# Designing a minibinder for an anti-sigma factor antagonist

The target is an anti-sigma factor antagonist from unclassified Acidobacteriota.

Target sequence: MIFLIWYNLNRTKGSSQSIVLLMKEKAMINLEKKENPEKKGVIISVDGKIDTNGTEALREKIRESLDDVDLRFVIIDLAKCDFITSVGLGMLVGAHKKANAIGKKLAFVNLHKNIESIFRITNLYTFFNVSSKAGQVWGE

Starting binder sequence: MSELEKFFDELYKEKDEDSELLKDAAYRLALYEAKREGLSEDEFARRVRRYYYEFKEFFRRWRRR

Backbone model:
């Protein structure tokens, strides 16, 4: 009883939690969306790691884009992403299937060698839509 | 029954196309890591199982919106 009370009091002081949250925000992921209305497309640029926390952030951005009735192409630019976990891979597989199910195209461009290696090792490279540039996805 | 045998028994029951894709991806990722890290058979089986269920969990989150 006293240990649990002591544990809860120290847990709520917050200093360690604040440091961890700041590190996660700075180290995890930065996502930028750029729309191209003429092509009905959006490019989501990933700067950081697609780890557990980065997976949830990226999934939300993809969902927003897939739910947008004005968009047909959702492009994930991985030029600044060199790390993906199994959780991230599973999320992207699901995103690909969802996009196909609703008649939209999810594609990946500018793969870092580390990401390309993981896609190829898992046999997901040919399952996903991979291109060199966004223009090849929506037809320029 | 070893963890590997139990895992394959569970996989044997799931035959749809999406499950086969996720099993293969999980197996290949775990095999790649097993060779680099020197995993025992039991460690390898647990890794395959973990990756498969992680793939399934996030795959299914798209269906829940």
């Amino acid at each position: 009883m006293i240990f649990l009370i002591w544990y809860n009091l120290n847990r709520t002081k917050g200093s360690s939690q604040s440091i961890v949250l700041l590190m996660k925000e700075k180290a995890m992921i930065n996502l930028e969306k750029k729309e191209n209305p003429e092509k009905k497309g959006v490019i989501i640029s990933v700067d950081g790691k697609i780890d557990t926390n980065g997976t949830e952030a990226l999934r939300e951005k993809i969902r927003e884009s897939l739910d947008d009735v004005d968009l047909r192409f959702v492009i994930i630019d991985l030029a600044k992403c060199d790390f993906i976990t199994s959780v991230g891979l599973g999320m992207l597989v699901g995103a690909h299937k969802k996009a196909n199910a609703i008649g939209k195209k999810l594609a990946f461009v500018n793969l870092h060698k580390n990401i390309e290696s993981i896609f190829r090792i898992t046999n997901l490279y040919t399952f996903f839509n991979v291109s060199s540039k966004a223009g090849q996805v929506w037809g320029e | 029954m070893s963890e590997l045998e139990k895992f394959f028994d569970e996989l044997y029951k799931e035959k749809d196309e999406d499950s086969e894709l996720l099993k293969d991806a999980a197996y290949r990722l775990a095999l790649y890591e097993a060779k680099r890290e020197g995993l025992s058979e039991d460690e390898f089986a647990r890794r395959v199982r973990r990756y498969y269920y992680e793939f399934k969990e996030f795959f299914r989150r798209w269906r829940r919106r």

No experiment stands behind these structures or binding outcomes; all are computed predictions.

## Mutant 1

Would Tyr32Asn in the binder be considered an affinity-maturing edit?

Prediction: No, it erodes affinity. Tyr32, on the binder's second helix, rests against target Ile121, and with asparagine there is no reliable bound model. A short polar side chain probably cannot replace the ring against this hydrophobic residue. The starting design stays.

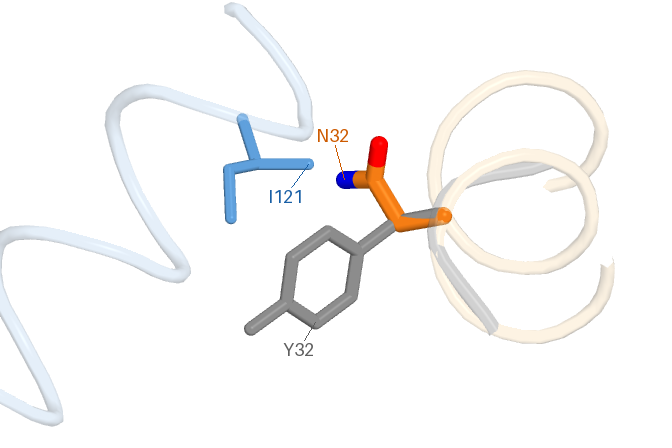
Tyr32Asn overlaid on the earlier pose near target Ile121, with the old side chain gray, the new one orange and the target's residues blue. Throughout, dashed lines are the polar contacts of just the one model drawn; a bond that most other predictions lack is treated as absent in the text.

## Mutant 2

What's the verdict on Phe58Glu?

Prediction: Favorable, with greatly improved binding. On the binder's third helix, Phe58 touches target Thr55, Glu56, Val87 and Met91. Glutamate lies against target Gly90 and Met91 and forms a salt bridge with target Arg59. That charge pairing likely outweighs the contacts lost, including the bridge from binder Arg61 to target Glu56. The edit is carried forward.

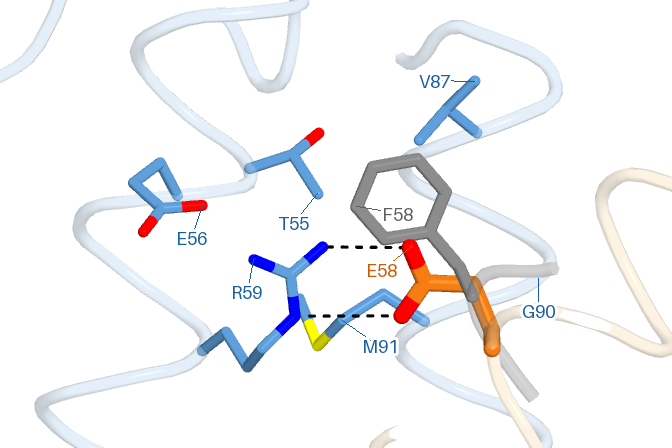
Phe58Glu with target Thr55, Glu56, Arg59, Val87, Gly90 and Met91.

## Mutant 3

What's the binding verdict on Glu54Arg with Glu58Lys?

Prediction: Unfavorable, with much weaker binding than the best design so far. Binder position 54 still touches target Val87 but loses its hydrogen bond to Ser86. Binder Lys58 pairs with target Glu56 instead of Arg59. This surface may prefer acidic partners, though the two charge reversals cannot be judged separately.

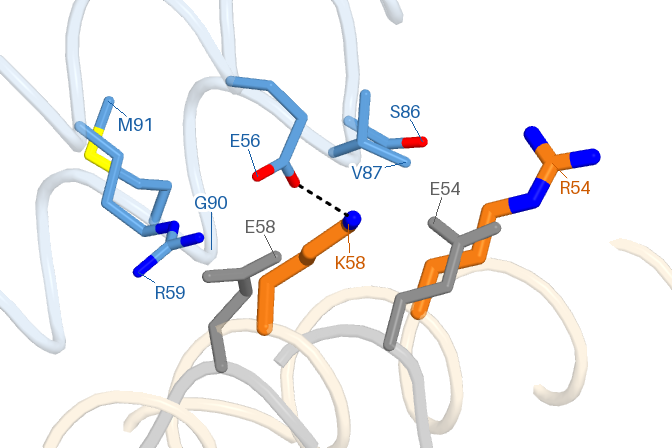
Glu54Arg and Glu58Lys with target Glu56, Arg59, Ser86 and Val87.

## Mutant 4

Does the mutant with Ala25Leu, Arg28Val, Phe59Tyr and Arg65Trp bind more tightly than the best design so far?

Prediction: No, less tightly. Binder Leu25 still meets target Leu124, but binder Val28 keeps only target Ile121, giving up Thr122 and Asn123. Binder Tyr59 retains target Lys97 while losing Val93 and Gly94, and binder Asp24 loses its hydrogen bond to target Asn123. New packing by the binder's terminal Trp65 on target Arg63 and Asp67 apparently fails to compensate.

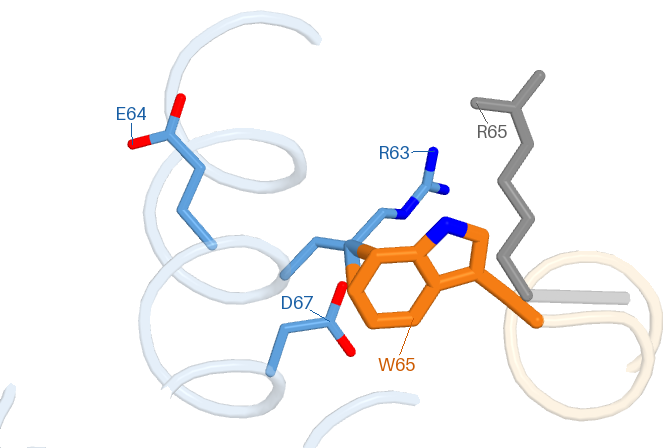
Arg65Trp with target Arg63, Glu64 and Asp67.

## Mutant 5

Would Ala25Gly count as an affinity-maturing edit?

Prediction: No, affinity falls. Binder Ala25 sets its methyl group against target Leu124, whereas glycine only grazes target Thr122. The lost hydrophobic contact is a plausible cause, and glycine's flexibility may also loosen the second helix.

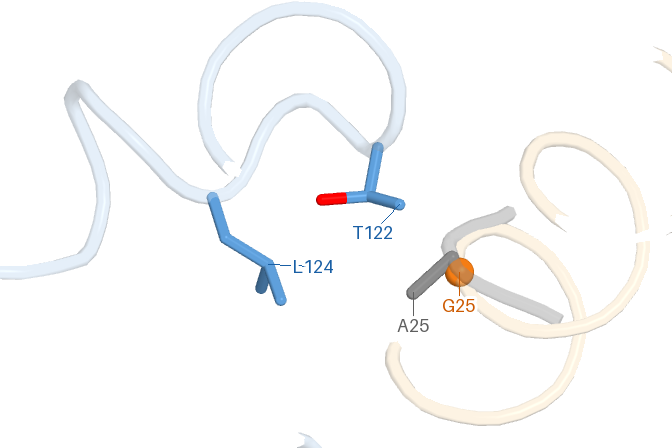
Ala25Gly with target Thr122 and Leu124.

## Mutant 6

What's the verdict on Phe59Leu with Arg63Phe?

Prediction: Favorable, as binding improves. Binder Leu59 keeps target Lys97 but gives up Val93 and Gly94. Binder Arg63 has no lasting partner, whereas its replacement lies against target Lys97, Lys98 and Ala101. A ring can cover the hydrocarbon stems of lysines without repelling their charged tips, which may help, although neither edit is tested alone. Both are carried forward.

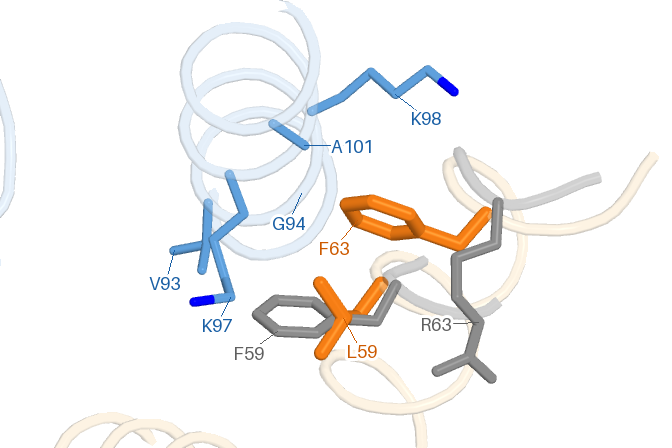
Phe59Leu and Arg63Phe with target Val93, Gly94, Lys97, Lys98 and Ala101.

## Mutant 7

What's the binding verdict on Leu21Met, Glu33Arg, Glu43Asp and Phe55Asn?

Prediction: Unfavorable, with far weaker binding. No dependable complex emerges. Beforehand, binder Leu21 touches target Leu124 and Phe127, and binder Phe55 covers target Ser86, Leu89 and Gly90. Neither edited glutamate has a steady target contact, so suspicion falls on positions 21 and 55, without singling out either.

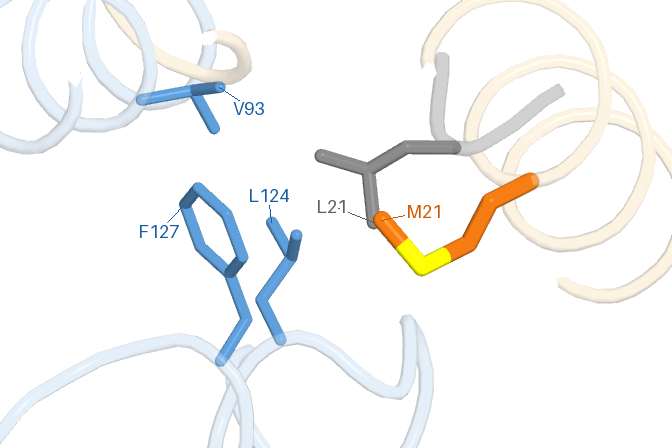
Leu21Met overlaid on the earlier pose, with target Val93, Leu124 and Phe127.

## Mutant 8

Does the Arg65Gln mutant bind more tightly than the best design so far?

Prediction: No, about as tightly. The binder's last residue makes no persistent target contact as either arginine or glutamine, which probably explains the indifference. The edit is not kept.

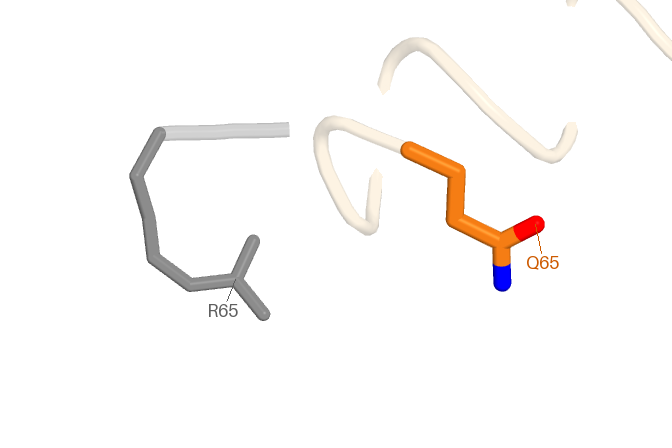
Arg65Gln with the old binder overlaid on the new pose and no target residue near enough to draw.

## Mutant 9

Would Glu58Ile with Arg61Lys be considered affinity-maturing?

Prediction: No, the pair erodes affinity sharply. The mutant cannot be placed on the target with confidence. Isoleucine cannot reproduce the salt bridge from binder Glu58 to target Arg59, while lysine preserves the positive charge at binder position 61, previously close to that same arginine. Losing the bridge seems the likelier cause, but the edits are not separated.

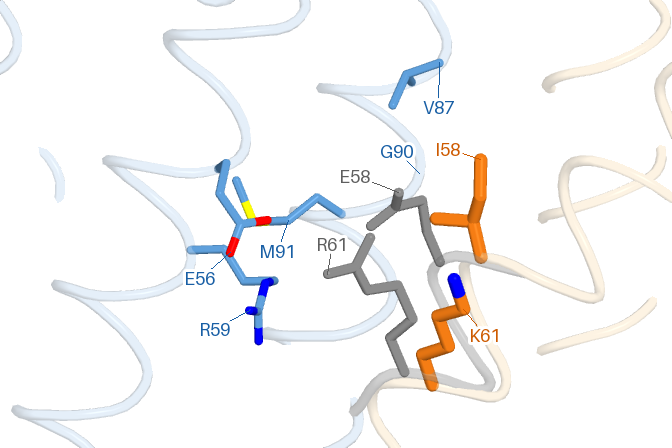
Glu58Ile and Arg61Lys with target Glu56, Arg59, Val87, Gly90 and Met91.

## Mutant 10

What's the verdict on Arg28Gln with Arg61Phe?

Prediction: Unfavorable, with much weaker binding. The bound arrangement becomes uncertain. Binder Arg28 stretches across target Ile121, Thr122 and Asn123, a span glutamine may be too short to cover. Replacing binder Arg61 removes a like charge beside target Arg59, but any relief does not rescue the pair, and the ring could carry its own cost.

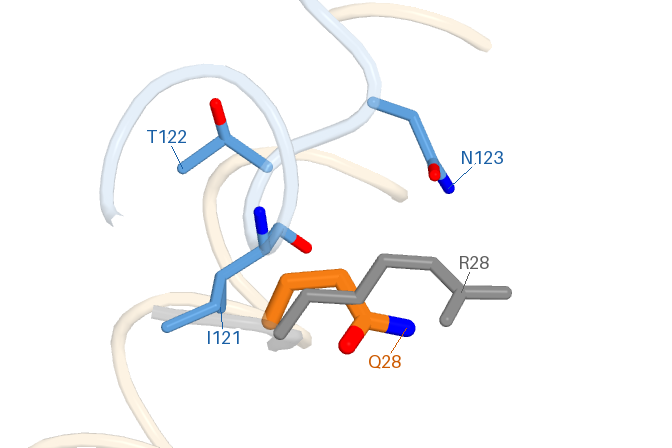
Arg28Gln with target Ile121, Thr122 and Asn123.

## Mutant 11

What's the binding verdict on Leu21Trp with Glu54Gln?

Prediction: Unfavorable, with a large loss of binding. There is no trustworthy model of the new contacts. Tryptophan may be too bulky where binder Leu21 meets target Leu124 and Phe127. Neutralizing binder Glu54 may also alter its hydrogen bond to target Ser86, so either edit could contribute.

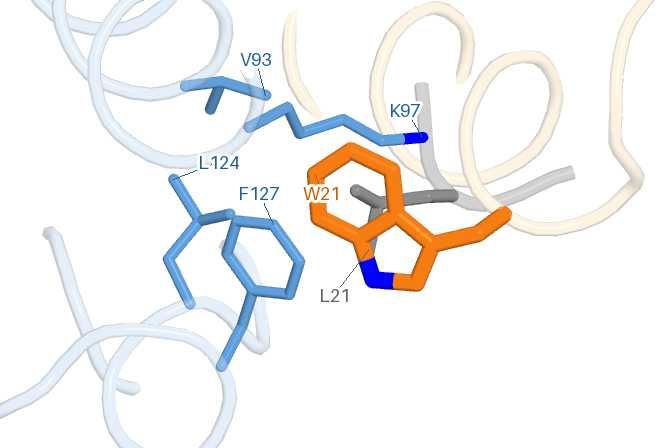
Leu21Trp with target Val93, Lys97, Leu124 and Phe127.

## Mutant 12

Does the Glu37Arg mutant bind more tightly than the best design so far?

Prediction: No, roughly as tightly. Position 37, on the binder's second helix, does not engage the target steadily with either side chain. Even a charge reversal seems tolerated there. The edit is left behind.

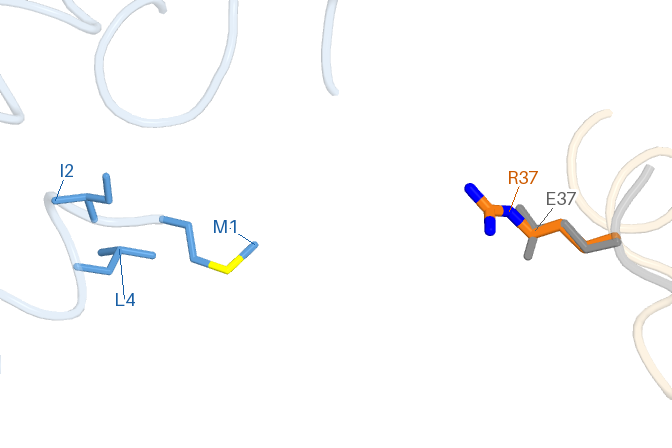
Glu37Arg with target Met1, Ile2 and Leu4.

## Mutant 13

Would Phe7Val, Phe8Leu, Tyr12Arg and Phe55Gln together be considered affinity-maturing?

Prediction: Yes, they mature affinity. The edited positions on the binder's first helix have no steady target contact before or after. Binder Gln55 stays against target Gly90 and exchanges the ring's packing on Ser86 and Leu89 for a hydrogen bond to Ser86. That target serine also gains a backbone hydrogen bond with binder Tyr51 and loses its bond to binder Glu54.

Elsewhere, binder Glu17 forms a salt bridge with target Lys97 and binder Leu22 regains target Val93, while binder Phe63 leaves target Ala101. A polar partner may suit the serine, but the first helix could contribute indirectly. All four edits are carried forward.

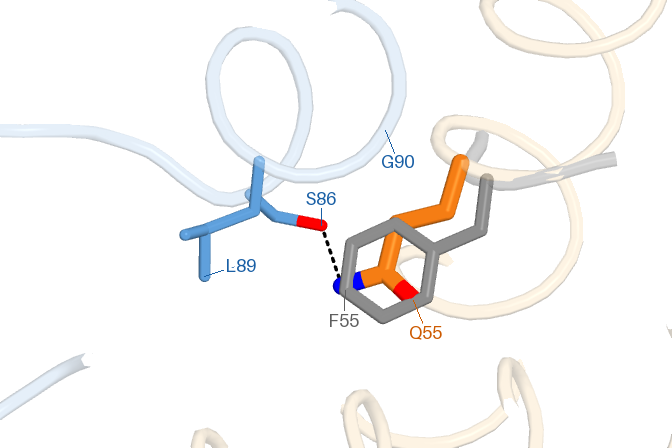
Phe55Gln with target Ser86, Leu89 and Gly90.

## Mutant 14

What's the verdict on Gln55Arg?

Prediction: Unfavorable, with far weaker binding. Arginine lies against target Leu89 and Gly90 but drops the hydrogen bond to Ser86. Binder Glu17, Leu21 and Leu22 also lose target Lys97, Leu124 and Val93, respectively. These distant losses suggest that a long, charged side chain fits poorly here and shifts the binder.

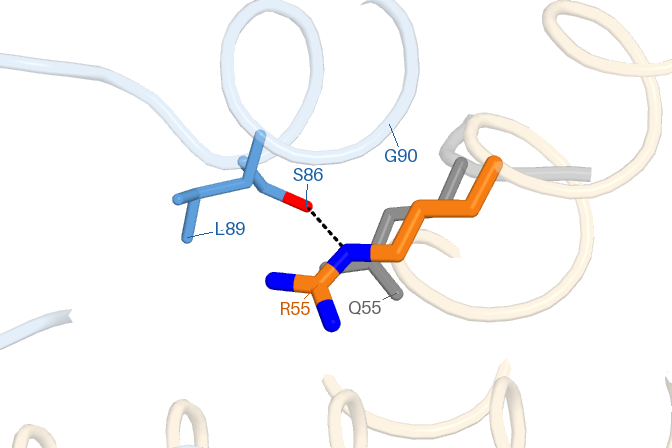
Gln55Arg with target Ser86, Leu89 and Gly90.

## Mutant 15

What's the binding verdict on Leu22Met, Glu54Leu, Gln55Arg and Phe63Leu?

Prediction: Unfavorable, with binding greatly weakened. No convincing bound arrangement appears. Gln55Arg is damaging alone and may be explanation enough. The other edits also put packing at risk: binder Leu22 on target Val93, binder Glu54 on target Val87, and binder Phe63 on target Lys97 and Lys98.

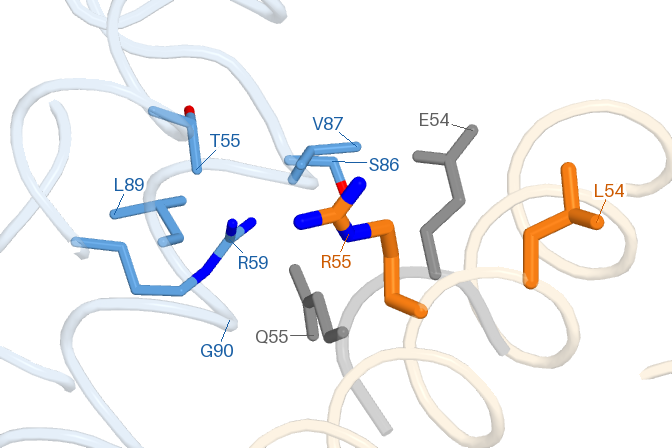
Gln55Arg and Glu54Leu overlaid on the earlier pose, with target Ser86, Val87, Leu89 and Gly90.

## Mutant 16

Does the mutant with Asp18Leu and Arg61Asn bind more tightly than the best design so far?

Prediction: No, less tightly. Binder Leu18 touches target Lys97 and Phe127 but cannot keep aspartate's salt bridge to that lysine, which also loses binder Glu17 and Leu59. Binder Asn61 removes a like charge near target Arg59 and finds no stable partner. The lost charge pairing probably outweighs any reduced repulsion.

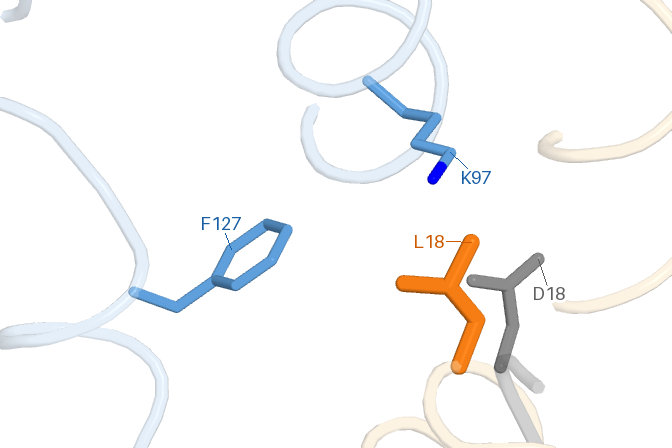
Asp18Leu with target Lys97 and Phe127.

## Mutant 17

Would Leu21Thr be considered an affinity-maturing edit?

Prediction: No, affinity stays about flat. The smaller threonine keeps target Phe127 but loses Leu124, and binder Glu17 and Leu59 part from target Lys97. The contacts do not explain why these losses cost so little. Leucine stays.

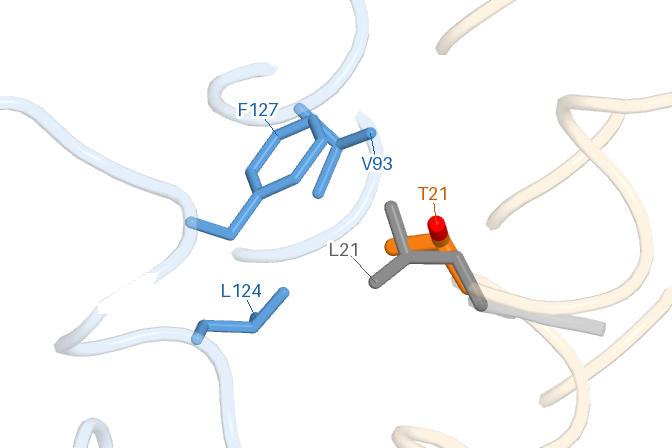
Leu21Thr with target Val93, Leu124 and Phe127.

## Mutant 18

What's the verdict on Tyr51His, Glu54Val, Trp62Ser and Arg65Tyr?

Prediction: Unfavorable, with weaker binding. Binder Trp62 nestles among target Arg59, Ile62, Arg63, Leu66, Met91, Gly94, Ala95 and Lys98, hydrogen-bonding to the Met91 backbone. Serine offers only a hydrogen bond to target Arg59. Binder His51 and Val54 both touch target Ser86, and binder Tyr65 reaches target Lys98 and Ala101. Emptying the tryptophan pocket is the likeliest cost, though it is not tested alone.

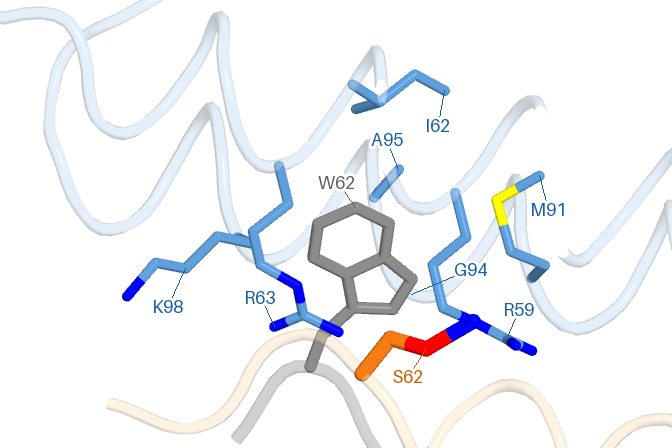
Trp62Ser with target Arg59, Ile62, Arg63, Met91, Gly94, Ala95 and Lys98.

## Mutant 19

What's the binding verdict on Ala25Val, Gln55Ala, Glu58Gln and Arg65Gln?

Prediction: Indifferent, with no real change. Binder Val25 touches target Thr122 as well as Leu124, while binder Ala55 loses the hydrogen bond to target Ser86. Binder Gln58 replaces the salt bridge to target Arg59 with hydrogen bonding, and position 65 remains unengaged. Binder Glu54 and Arg61 regain their bonds to target Ser86 and Glu56, respectively, while the second helix loses some packing. Gains and losses may cancel, and these edits are not kept.

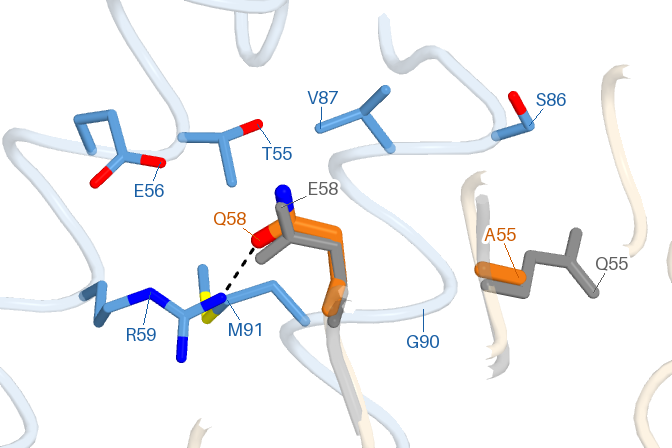
Glu58Gln and Gln55Ala with target Glu56, Arg59, Ser86, Val87, Gly90 and Met91.

## The overall best design

Mutant 13 is the overall best, with far better predicted binding than the start and a confidently modelled interface. It carries Phe7Val, Phe8Leu, Tyr12Arg, Phe55Gln, Phe58Glu, Phe59Leu and Arg63Phe.

Final binder sequence: MSELEKVLDELRKEKDEDSELLKDAAYRLALYEAKREGLSEDEFARRVRRYYYEQKEELRRWFRR

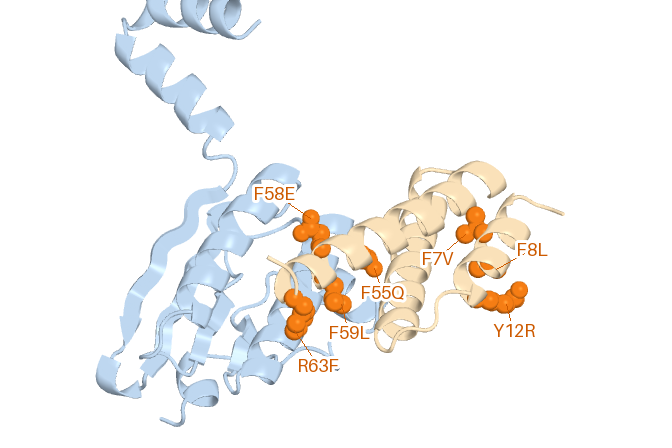
The final complex, with the target pale blue, the binder pale orange and side chains that differ from the start as orange spheres.

## What this target wants from a binder

On the binder's third helix, the predictions favor a partner for target Arg59 at position 58. Glutamate gives the clearest gain, and glutamine is tolerated alongside other edits. They also favor binder Trp62 in the pocket around target Met91, binder Leu59 and Phe63 by target Lys97 and Lys98, and binder Gln55 beside target Ser86. Those choices rest on combined edits, and alanine at 55 is tolerated in one combination.

On the second helix, the predictions favor binder Tyr32 against target Ile121 and a small hydrophobic residue at binder position 25 against target Leu124. Combined edits also support the long reach of binder Arg28 and an acid at binder position 18 for target Lys97. Binder position 21 accepts threonine, while 37 and 65 appear permissive.

The predictions argue against arginine at binder position 55, glycine at 25 and asparagine at 32. Less directly, they discourage positive charges at 54 and 58, isoleucine at 58, a bulky ring at 21 and a small side chain at 62.